# Fitting a minibinder to the helical face of a DoxX-like protein

A surface made mostly of leucine, alanine and valine offers a binder few charges or hydrogen-bonding groups to aim at, so recognition depends heavily on shape. That was the problem posed by this DoxX-like protein from Actinomycetes, whose site was a largely nonpolar stretch of helices with arginines at one end. Every structure and binding verdict here came from computation, and none from experiment.

Target sequence, possibly a single domain: MMLRLAGLVIAGTGAAHFAAPELFNPITKAAFPENTREWTYGVGAVEVALGLAVTSKKTRLLGLAGTAGYAYWLTSRVRAGRAEG

Starting binder, 86 residues: PSPSEREEEKAATRKLMVLLTVHMGVFMGPHQVMADQLKYEVENAPEDSDETRDAKRRIVPGFEAALALQSEVFKDLIAGLKAKLN

The two are predicted to dock like this:
């Protein structure tokens, strides 16, 4: 139950990128200053896929590994953009 | 910039701080739950095959690294935005 709920929260957050991208575009810009809106939709799609994968026992382990990798990658990209040299 | 533009920048900065804070809370919370549950299951899921348990054991550090980095970056982003409000 706990993992399924966490997966649903992530998938819901991902879906929110499509419903209200204006809430996410400013944050996405930190990681992707060019083509920000396209990346907001892309990030949302990835989060939906990963969150839903976690909700199913068949794909849960893959979803968890992917979520950890995705979270690290996205956050490291934000940090790289701020470091600028 | 003009005084009007400066006020608009501050308002936008405040909105971004709120959005960032909410987003990071909603984003990090599930990751913390996932890490905690996986750590629990490594020790407390006898139905798992050895292969599955090994995979869970390897994923936990990935979540912990991501959470640590998220915390570091969030603090840095907030500090930068706060500086713009002065």
């Amino acid at each position: 139950m706990m993992l399924r709920l966490a997966g649903l929260v992530i998938a819901g957050t991902g879906a929110a990128h499509f419903a209200a991208p204006e809430l996410f575009n400013p944050i996405t810009k930190a990681a992707f200053p060019e083509n920000t809106r396209e990346w907001t939709y892309g990030v949302g799609a990835v989060e939906v896929a990963l969150g839903l994968a976690v909700t199913s026992k068949k794909t849960r382990l893959l979803g968890l590994a992917g979520t950890a990798g995705y979270a690290y990658w996205l956050t490291s990209r934000v940090r790289a953009g701020r470091a600028e040299g | 910039p003009s005084p009007s533009e400066r006020e608009e920048e501050k308002a936008a900065t405040r909105k971004l701080m709120v959005l960032l804070t909410v987003h990071m809370g909603v984003f990090m919370g599930p990751h913390q739950v996932m890490a905690d549950q996986l750590k629990y299951e490594v020790e407390n899921a006898p139905e798992d095959s050895d292969e599955t348990r090994d995979a869970k054991r390897r994923i936990v550090p990935g979540f912990e690294a991501a959470l640590a980095l998220q915390s570091e970056v969030f603090k840095d982003l907030i500090a930068g935005l706060k500086a713009k409000l002065n």

The binder met the target with two helices. On helix 1, P30, V33, M34 and L38 covered a patch that included target A6, I10 and L64. On helix 2, I59 and F63 also lay against target L64, L69 and V73 sat around target T75, and E72 and D76 formed salt bridges with target R79 and R82, respectively.

A script chose the swaps, all of them in the binder. Each candidate was compared with the baseline, the best design up to that point.

## F63->W + A65->V

It seemed that F63->W + A65->V, placed in the starting design, was highly unfavorable to predicted binding. Binder F63 had rested against target L64, T67 and A68, and A65 against target Y72. Both swaps added bulk, so crowding was plausible, but the candidate could not be placed reliably enough to tell. The baseline stayed.

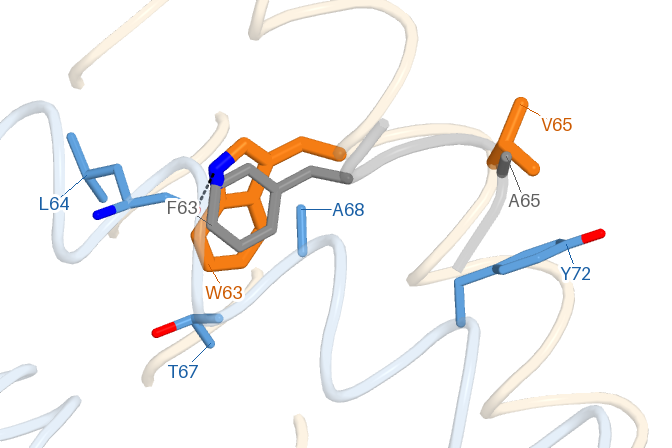
F63->W + A65->V near target L64, T67, A68 and Y72, with old side chains gray, new ones orange and target residues blue. In every panel, a dashed line is a polar contact in that particular model; some don't hold up in repeat predictions, and the text doesn't count them.

## V26->F + G80->S

Against the target, the V26->F + G80->S candidate was predicted to perform better than the baseline. Binder V26 had only grazed target V9 and T13, and F26 made no consistent contact. S80, however, hydrogen-bonded to target R82, which glycine had merely brushed. Binder H23 gained a hydrogen bond to the backbone of target L23, while D76 lost its backbone hydrogen bond with target R82. The new polar contacts may have helped, though neither swap was tested alone. Both were carried forward.

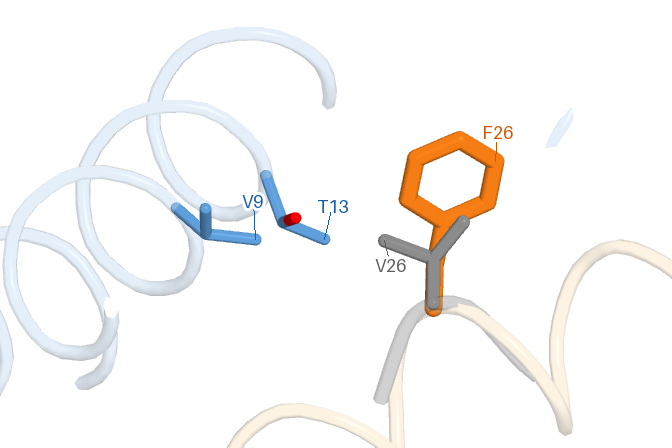
V26->F with target V9 and T13.

## I59->R + F63->R

In the I59->R + F63->R candidate, the modelled bond with the target was far weaker than in the baseline. Binder I59 and F63 had covered target L64, A65, T67 and A68. No trustworthy complex emerged, probably because burying charged groups on that patch would cost them their water without supplying an acidic partner. Neither swap was kept.

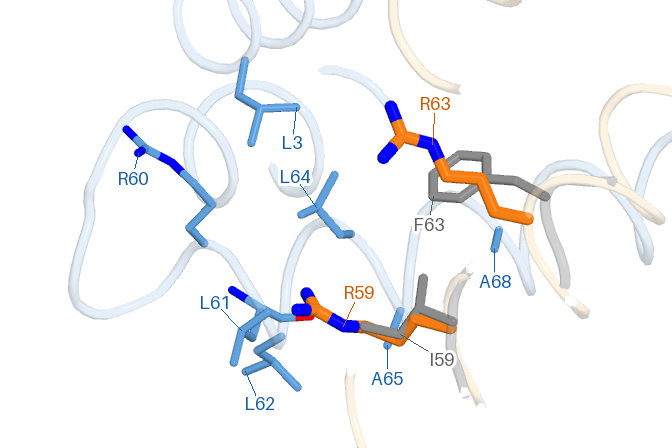
I59->R + F63->R laid onto the earlier design's pose, near target L61, L64, A65 and A68.

## L20->K + M34->Q

Predicted binding after L20->K + M34->Q: sharply reduced. Binder L20 had leaned on target I27, which lysine only skimmed. M34 had reached target L3, A6, I10, V54 and L64, while glutamine let go of I10 and V54. An amide is a poor chemical match for such hydrocarbon surroundings, although either swap could have caused the drop. The baseline held.

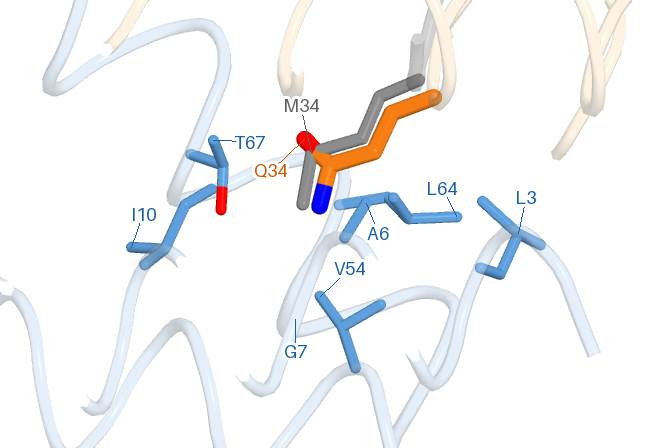
M34->Q among target L3, A6, I10, V54 and L64.

## Q37->G + L38->Q

Q37->G + L38->Q appeared very unfavorable to computed binding, and the binder's position became uncertain. Its Q37 had touched target L3, and its L38 target L64. Glycine removes a side chain and tends to destabilize helices, while glutamine puts a polar group beside a target leucine. Either might have loosened this region. The pair was dropped.

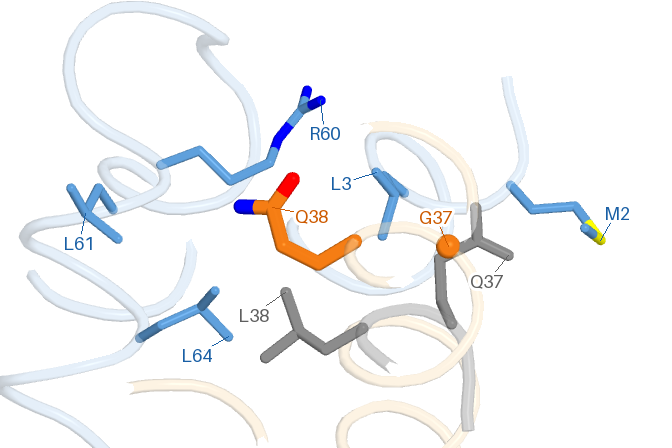
Q37->G + L38->Q near target M2, L3, L61 and L64.

## A55->L + L69->Q

The A55->L + L69->Q candidate performed worse than the baseline in the prediction. Binder L55 made fuller contact with target L61 than alanine had. Q69 kept leucine's neighbors, target Y72, T75, S76 and R79, and added hydrogen bonds to S76, R79 and the Y72 backbone. These contacts did not explain the loss, though such bonds may fail to repay the cost of stripping water from an amide. The baseline remained.

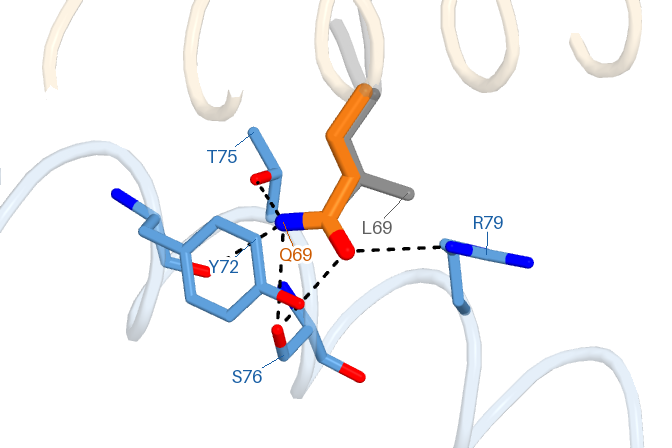
L69->Q with target Y72, T75, S76 and R79.

## L38->F + F63->W

With L38->F + F63->W, the predicted association was much weaker than in the baseline, and no dependable arrangement was found. Binder L38 and F63 had shared target L64, so enlarging both may have overfilled the space around it. Tryptophan at 63 had again accompanied a large loss, but again with a second swap. Both were discarded.

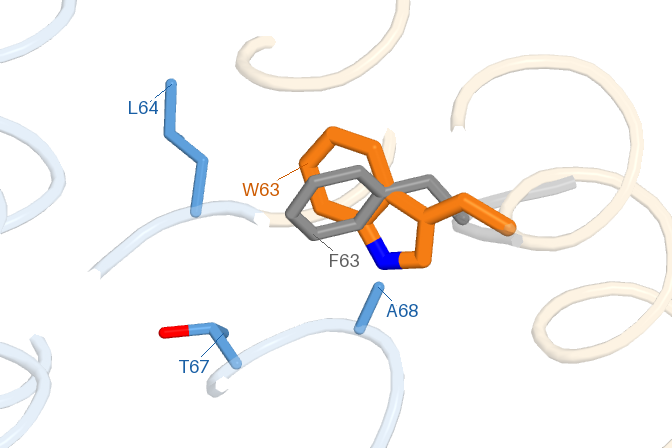
F63->W laid onto the earlier design's pose, beside target L64, T67 and A68.

## P30->V + V33->F

Computed binding after P30->V + V33->F: improved. Binder P30 had touched target A6, V9 and I10, whereas valine touched only I10. F33 kept valine's partners, target M2 and A6, with a larger nonpolar surface. Binder F26 now settled against target V9 and T13, and L16 against target P26, although H23 lost its hydrogen bond. Replacing proline restores a backbone NH and may have let helix 1 seat better, but the swaps' contributions could not be separated. This became the baseline.

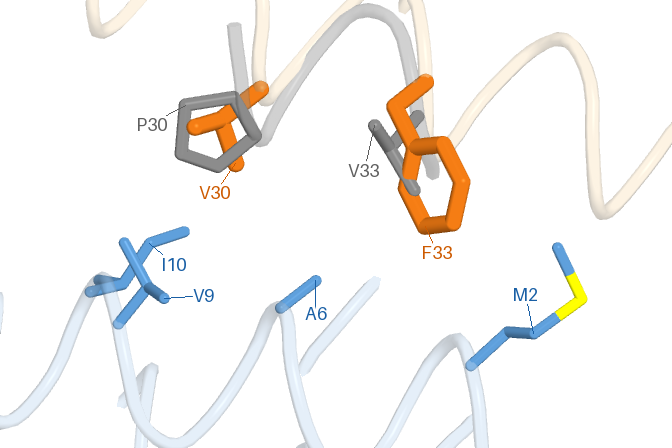
P30->V + V33->F with target M2, A6, V9 and I10.

## M34->Q + L69->T

Placed in the new baseline, M34->Q + L69->T seemed strongly unfavorable to predicted binding. Binder M34 had lain among target L3, A6, I10 and L64, and L69 among target Y72, T75, S76 and R79. The candidate had no credible bound position, perhaps because a broad nonpolar contact on each helix had turned polar at once. It was set aside.

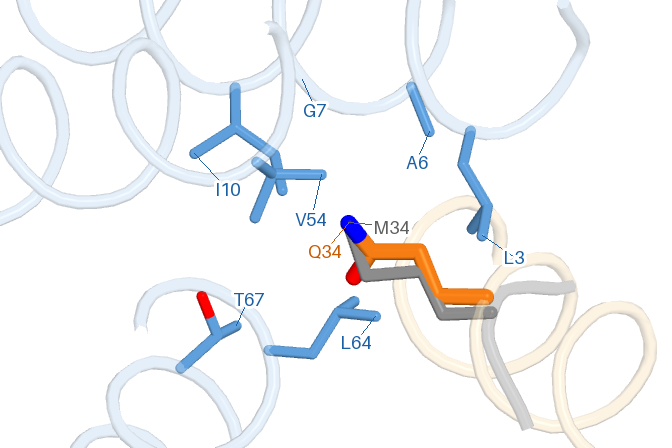
M34->Q near target L3, A6, I10 and L64.

## K56->R + L69->F

Against the target, K56->R + L69->F was modelled to perform far worse than the baseline. Binder K56 had lain along target L61, and arginine preserved its charge. Phenylalanine at 69 stayed nonpolar, but its rigid ring may not have fitted between target Y72 and R79. With the complex too uncertain to interpret, that remained a guess. The baseline stayed.

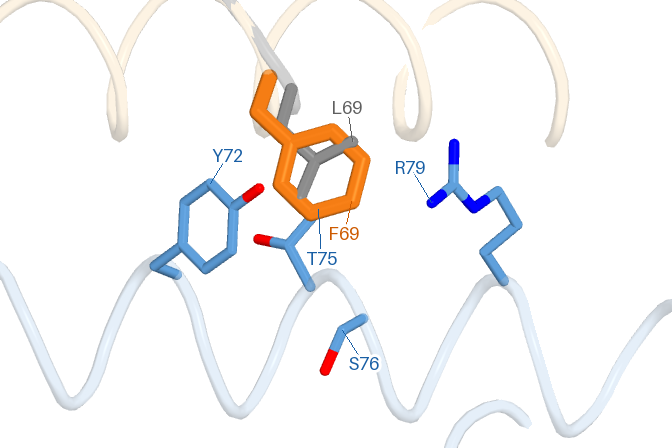
L69->F near target Y72, T75, S76 and R79.

## Q37->R + L38->W

In the Q37->R + L38->W candidate, the expected bond was much weaker than in the baseline, with no reliable docking. Binder Q37 had met target M2 and L3, and L38 target L64. Glutamine, phenylalanine and tryptophan at 38 had now all appeared in large losses, suggesting a need for leucine's size and character, though each came with another swap. Nothing was carried forward.

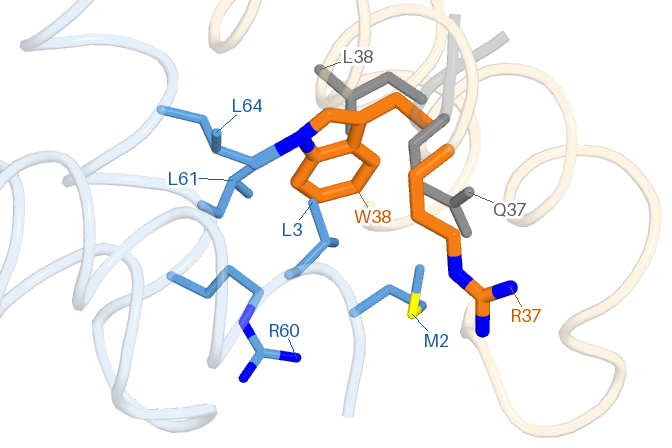
Q37->R + L38->W near target M2, L3, L61 and L64.

## L16->N + M34->I

Predicted binding after L16->N + M34->I: essentially unchanged. Binder N16 still touched target P26, and I34 kept target L3, A6 and L64 while losing I10. Glutamine at 34 had earlier retained those same partners in a far poorer candidate, hinting that nonpolar character mattered more than reaching target I10. The baseline was retained.

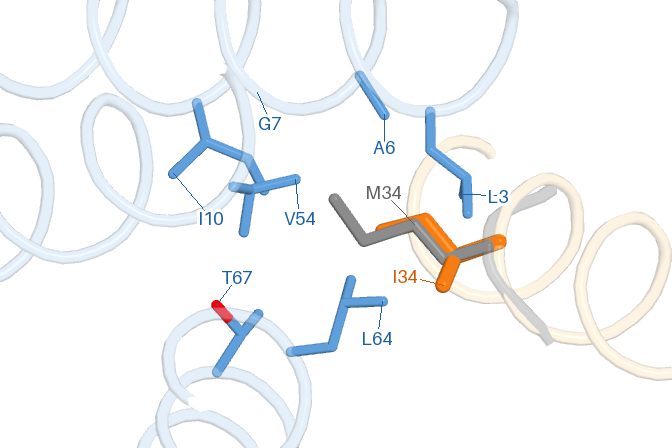
M34->I with target L3, A6, I10 and L64.

## K56->I + I59->T

K56->I + I59->T seemed highly unfavorable to modelled binding, leaving the complex poorly defined. Binder K56 had contacted target L61, and I59 target L61, L64 and A65. Threonine is branched like isoleucine but smaller and polar, so it may have covered that patch poorly. The swap at 56 could also have contributed. Neither was adopted.

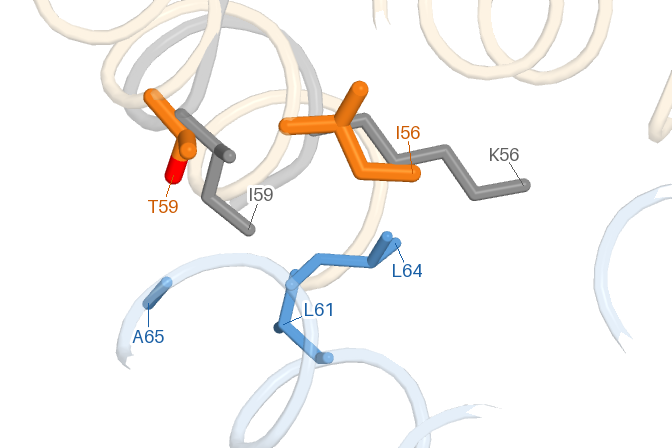
K56->I + I59->T near target L61, L64 and A65.

## F26->W + I59->E

The F26->W + I59->E candidate was predicted to perform far worse than the baseline. Binder W26 kept target V9 and hydrogen-bonded to target T13. E59 hydrogen-bonded to the backbone of target A65 but lost target L64, and binder K56 came away from target L61. A carboxylate among leucines was a likely liability, though the larger ring at 26 could not be cleared. The baseline held.

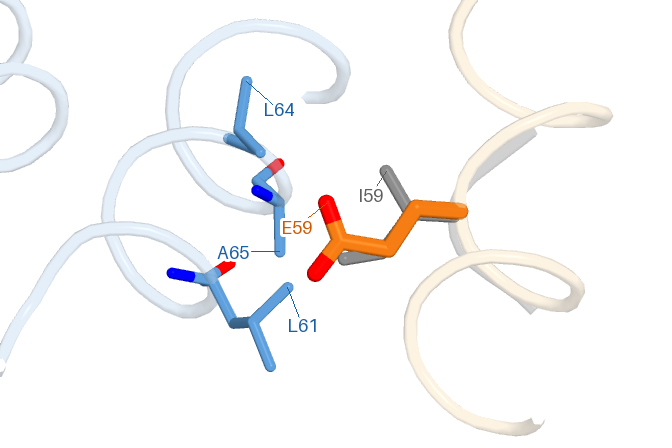
I59->E with target L61, L64 and A65.

## Q70->G + D76->E

With Q70->G + D76->E, the computed bond was weaker than in the baseline. The longer binder E76 formed salt bridges with both target R79 and R82, where aspartate had reached only R82. However, G70 nearly lost glutamine's contact with target T75, and binder M34 lost target L64. Poorer packing or a more flexible helix may have outweighed the added charge pairing. The pair was not kept.

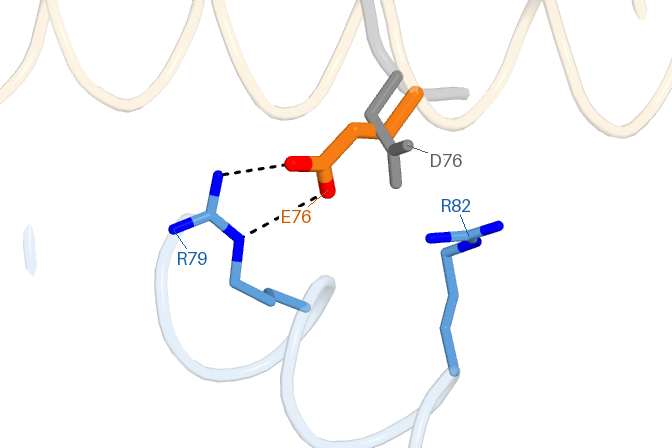
D76->E with target R79 and R82.

## F27->A + S80->D

Modelled binding after F27->A + S80->D: about the same. Binder A27 gave up the ring's contacts with target T13 and E47, while D80 replaced serine's hydrogen bond to target R82 with a salt bridge. Either the ring contributed little or the effects cancelled. The baseline stayed.

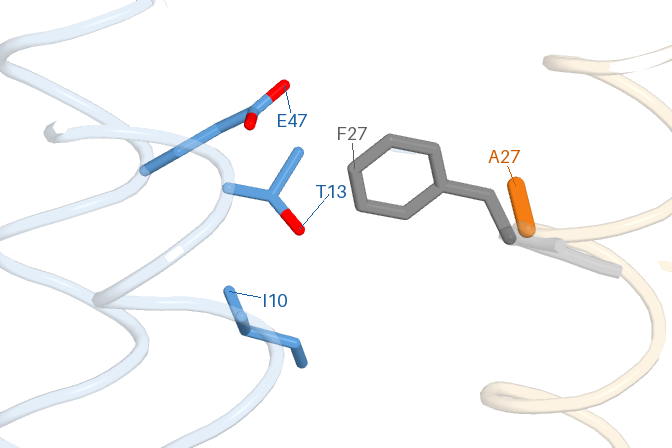
F27->A near target I10, T13 and E47.

## M24->F + G25->K

It seemed that M24->F + G25->K was favorable to predicted binding. Neither position touched the target consistently, before or after. Elsewhere, binder L77 gained contact with target V78, and D76 lost its salt bridge to target R82. These contacts did not account for the gain. Replacing glycine may have steadied helix 1, since lysine is a better helix former. Both swaps entered the baseline.

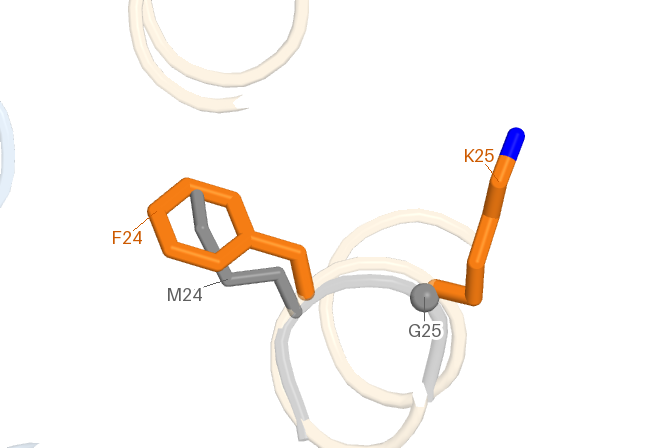
M24->F + G25->K, with no target residue close enough to be drawn.

## F33->I + V73->Y

Against the target, the F33->I + V73->Y candidate was expected to perform worse than the baseline. Binder I33 kept target M2 but lost A6. Y73 added target R82 to valine's partners, target T75, V78 and R79, while binder L77 lost target V78. The smaller residue may have left a gap, or the larger one displaced its neighbor. Neither was kept.

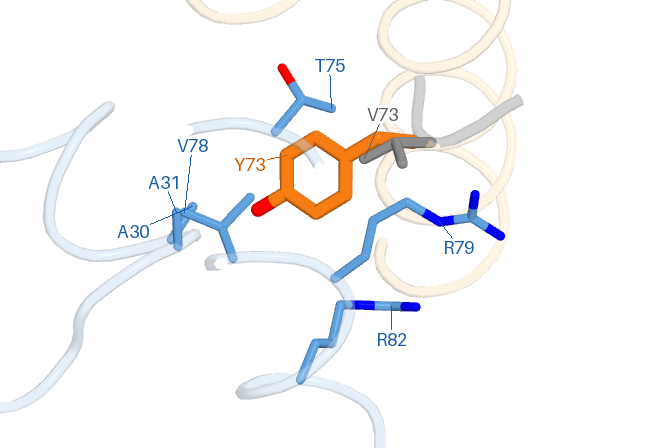
V73->Y with target T75, V78, R79 and R82.

## K56->V + I59->F

In the K56->V + I59->F candidate, the predicted bond was far weaker than in the baseline, and the binder had no well-supported placement. Its K56 and I59 had together covered target L61, L64 and A65. Both replacements were nonpolar, so hydrophobicity alone apparently did not suffice, and shape or reach may also have counted. The baseline stood.

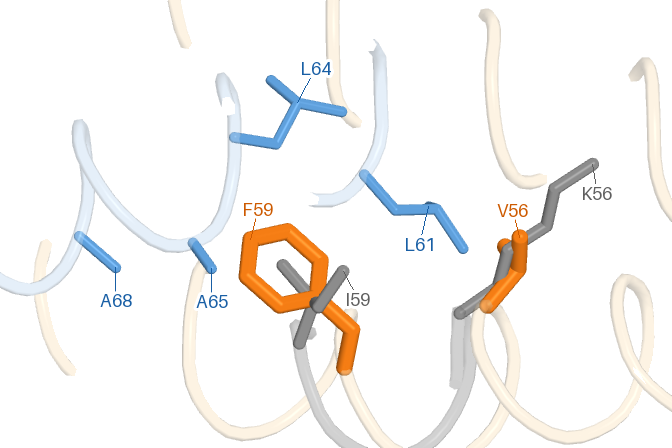
K56->V + I59->F near target L61, L64, A65 and A68.

## The design with V26->F + G80->S + P30->V + V33->F + M24->F + G25->K

These accumulated swaps gave the best design overall. Its interface was modelled with confidence, and its predicted binding was far better than that of the starting design.

Final binder: PSPSEREEEKAATRKLMVLLTVHFKFFMGVHQFMADQLKYEVENAPEDSDETRDAKRRIVPGFEAALALQSEVFKDLIASLKAKLN

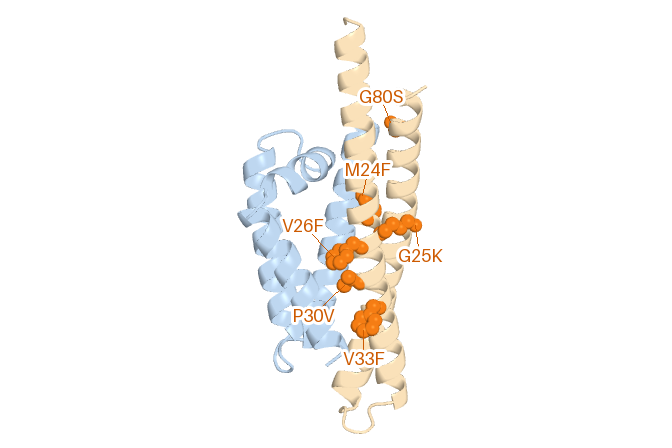
The whole final complex, with the target pale blue, the binder pale orange and side chains that differ from the start as orange spheres.

## What the predictions favored against this target

The predictions favored a closely fitted nonpolar core around target L64, supplied by binder M34, L38, I59 and F63. Position 34 accepted methionine or isoleucine, while no candidate that changed 38, 59 or 63 held up. Beside this core, the preferred design had F26, V30 and F33 over target M2, A6, V9, I10 and T13, and K56 along target L61. Further along helix 2, it kept a medium-sized L69 and a compact V73 around target T75, with E72 paired to target R79 and D76 near target R82.

Binder positions 16, 27 and 80 appeared more forgiving. The swaps to avoid were polar or charged groups in the core, larger rings at 38, 59, 63 or 69, and glycine at the contacting helical positions 37 and 70. Since swaps always came in pairs, these remained inferences about individual positions. Overall, the predictions favored preserving the nonpolar fit, and an added hydrogen bond or salt bridge was no guarantee of a better design.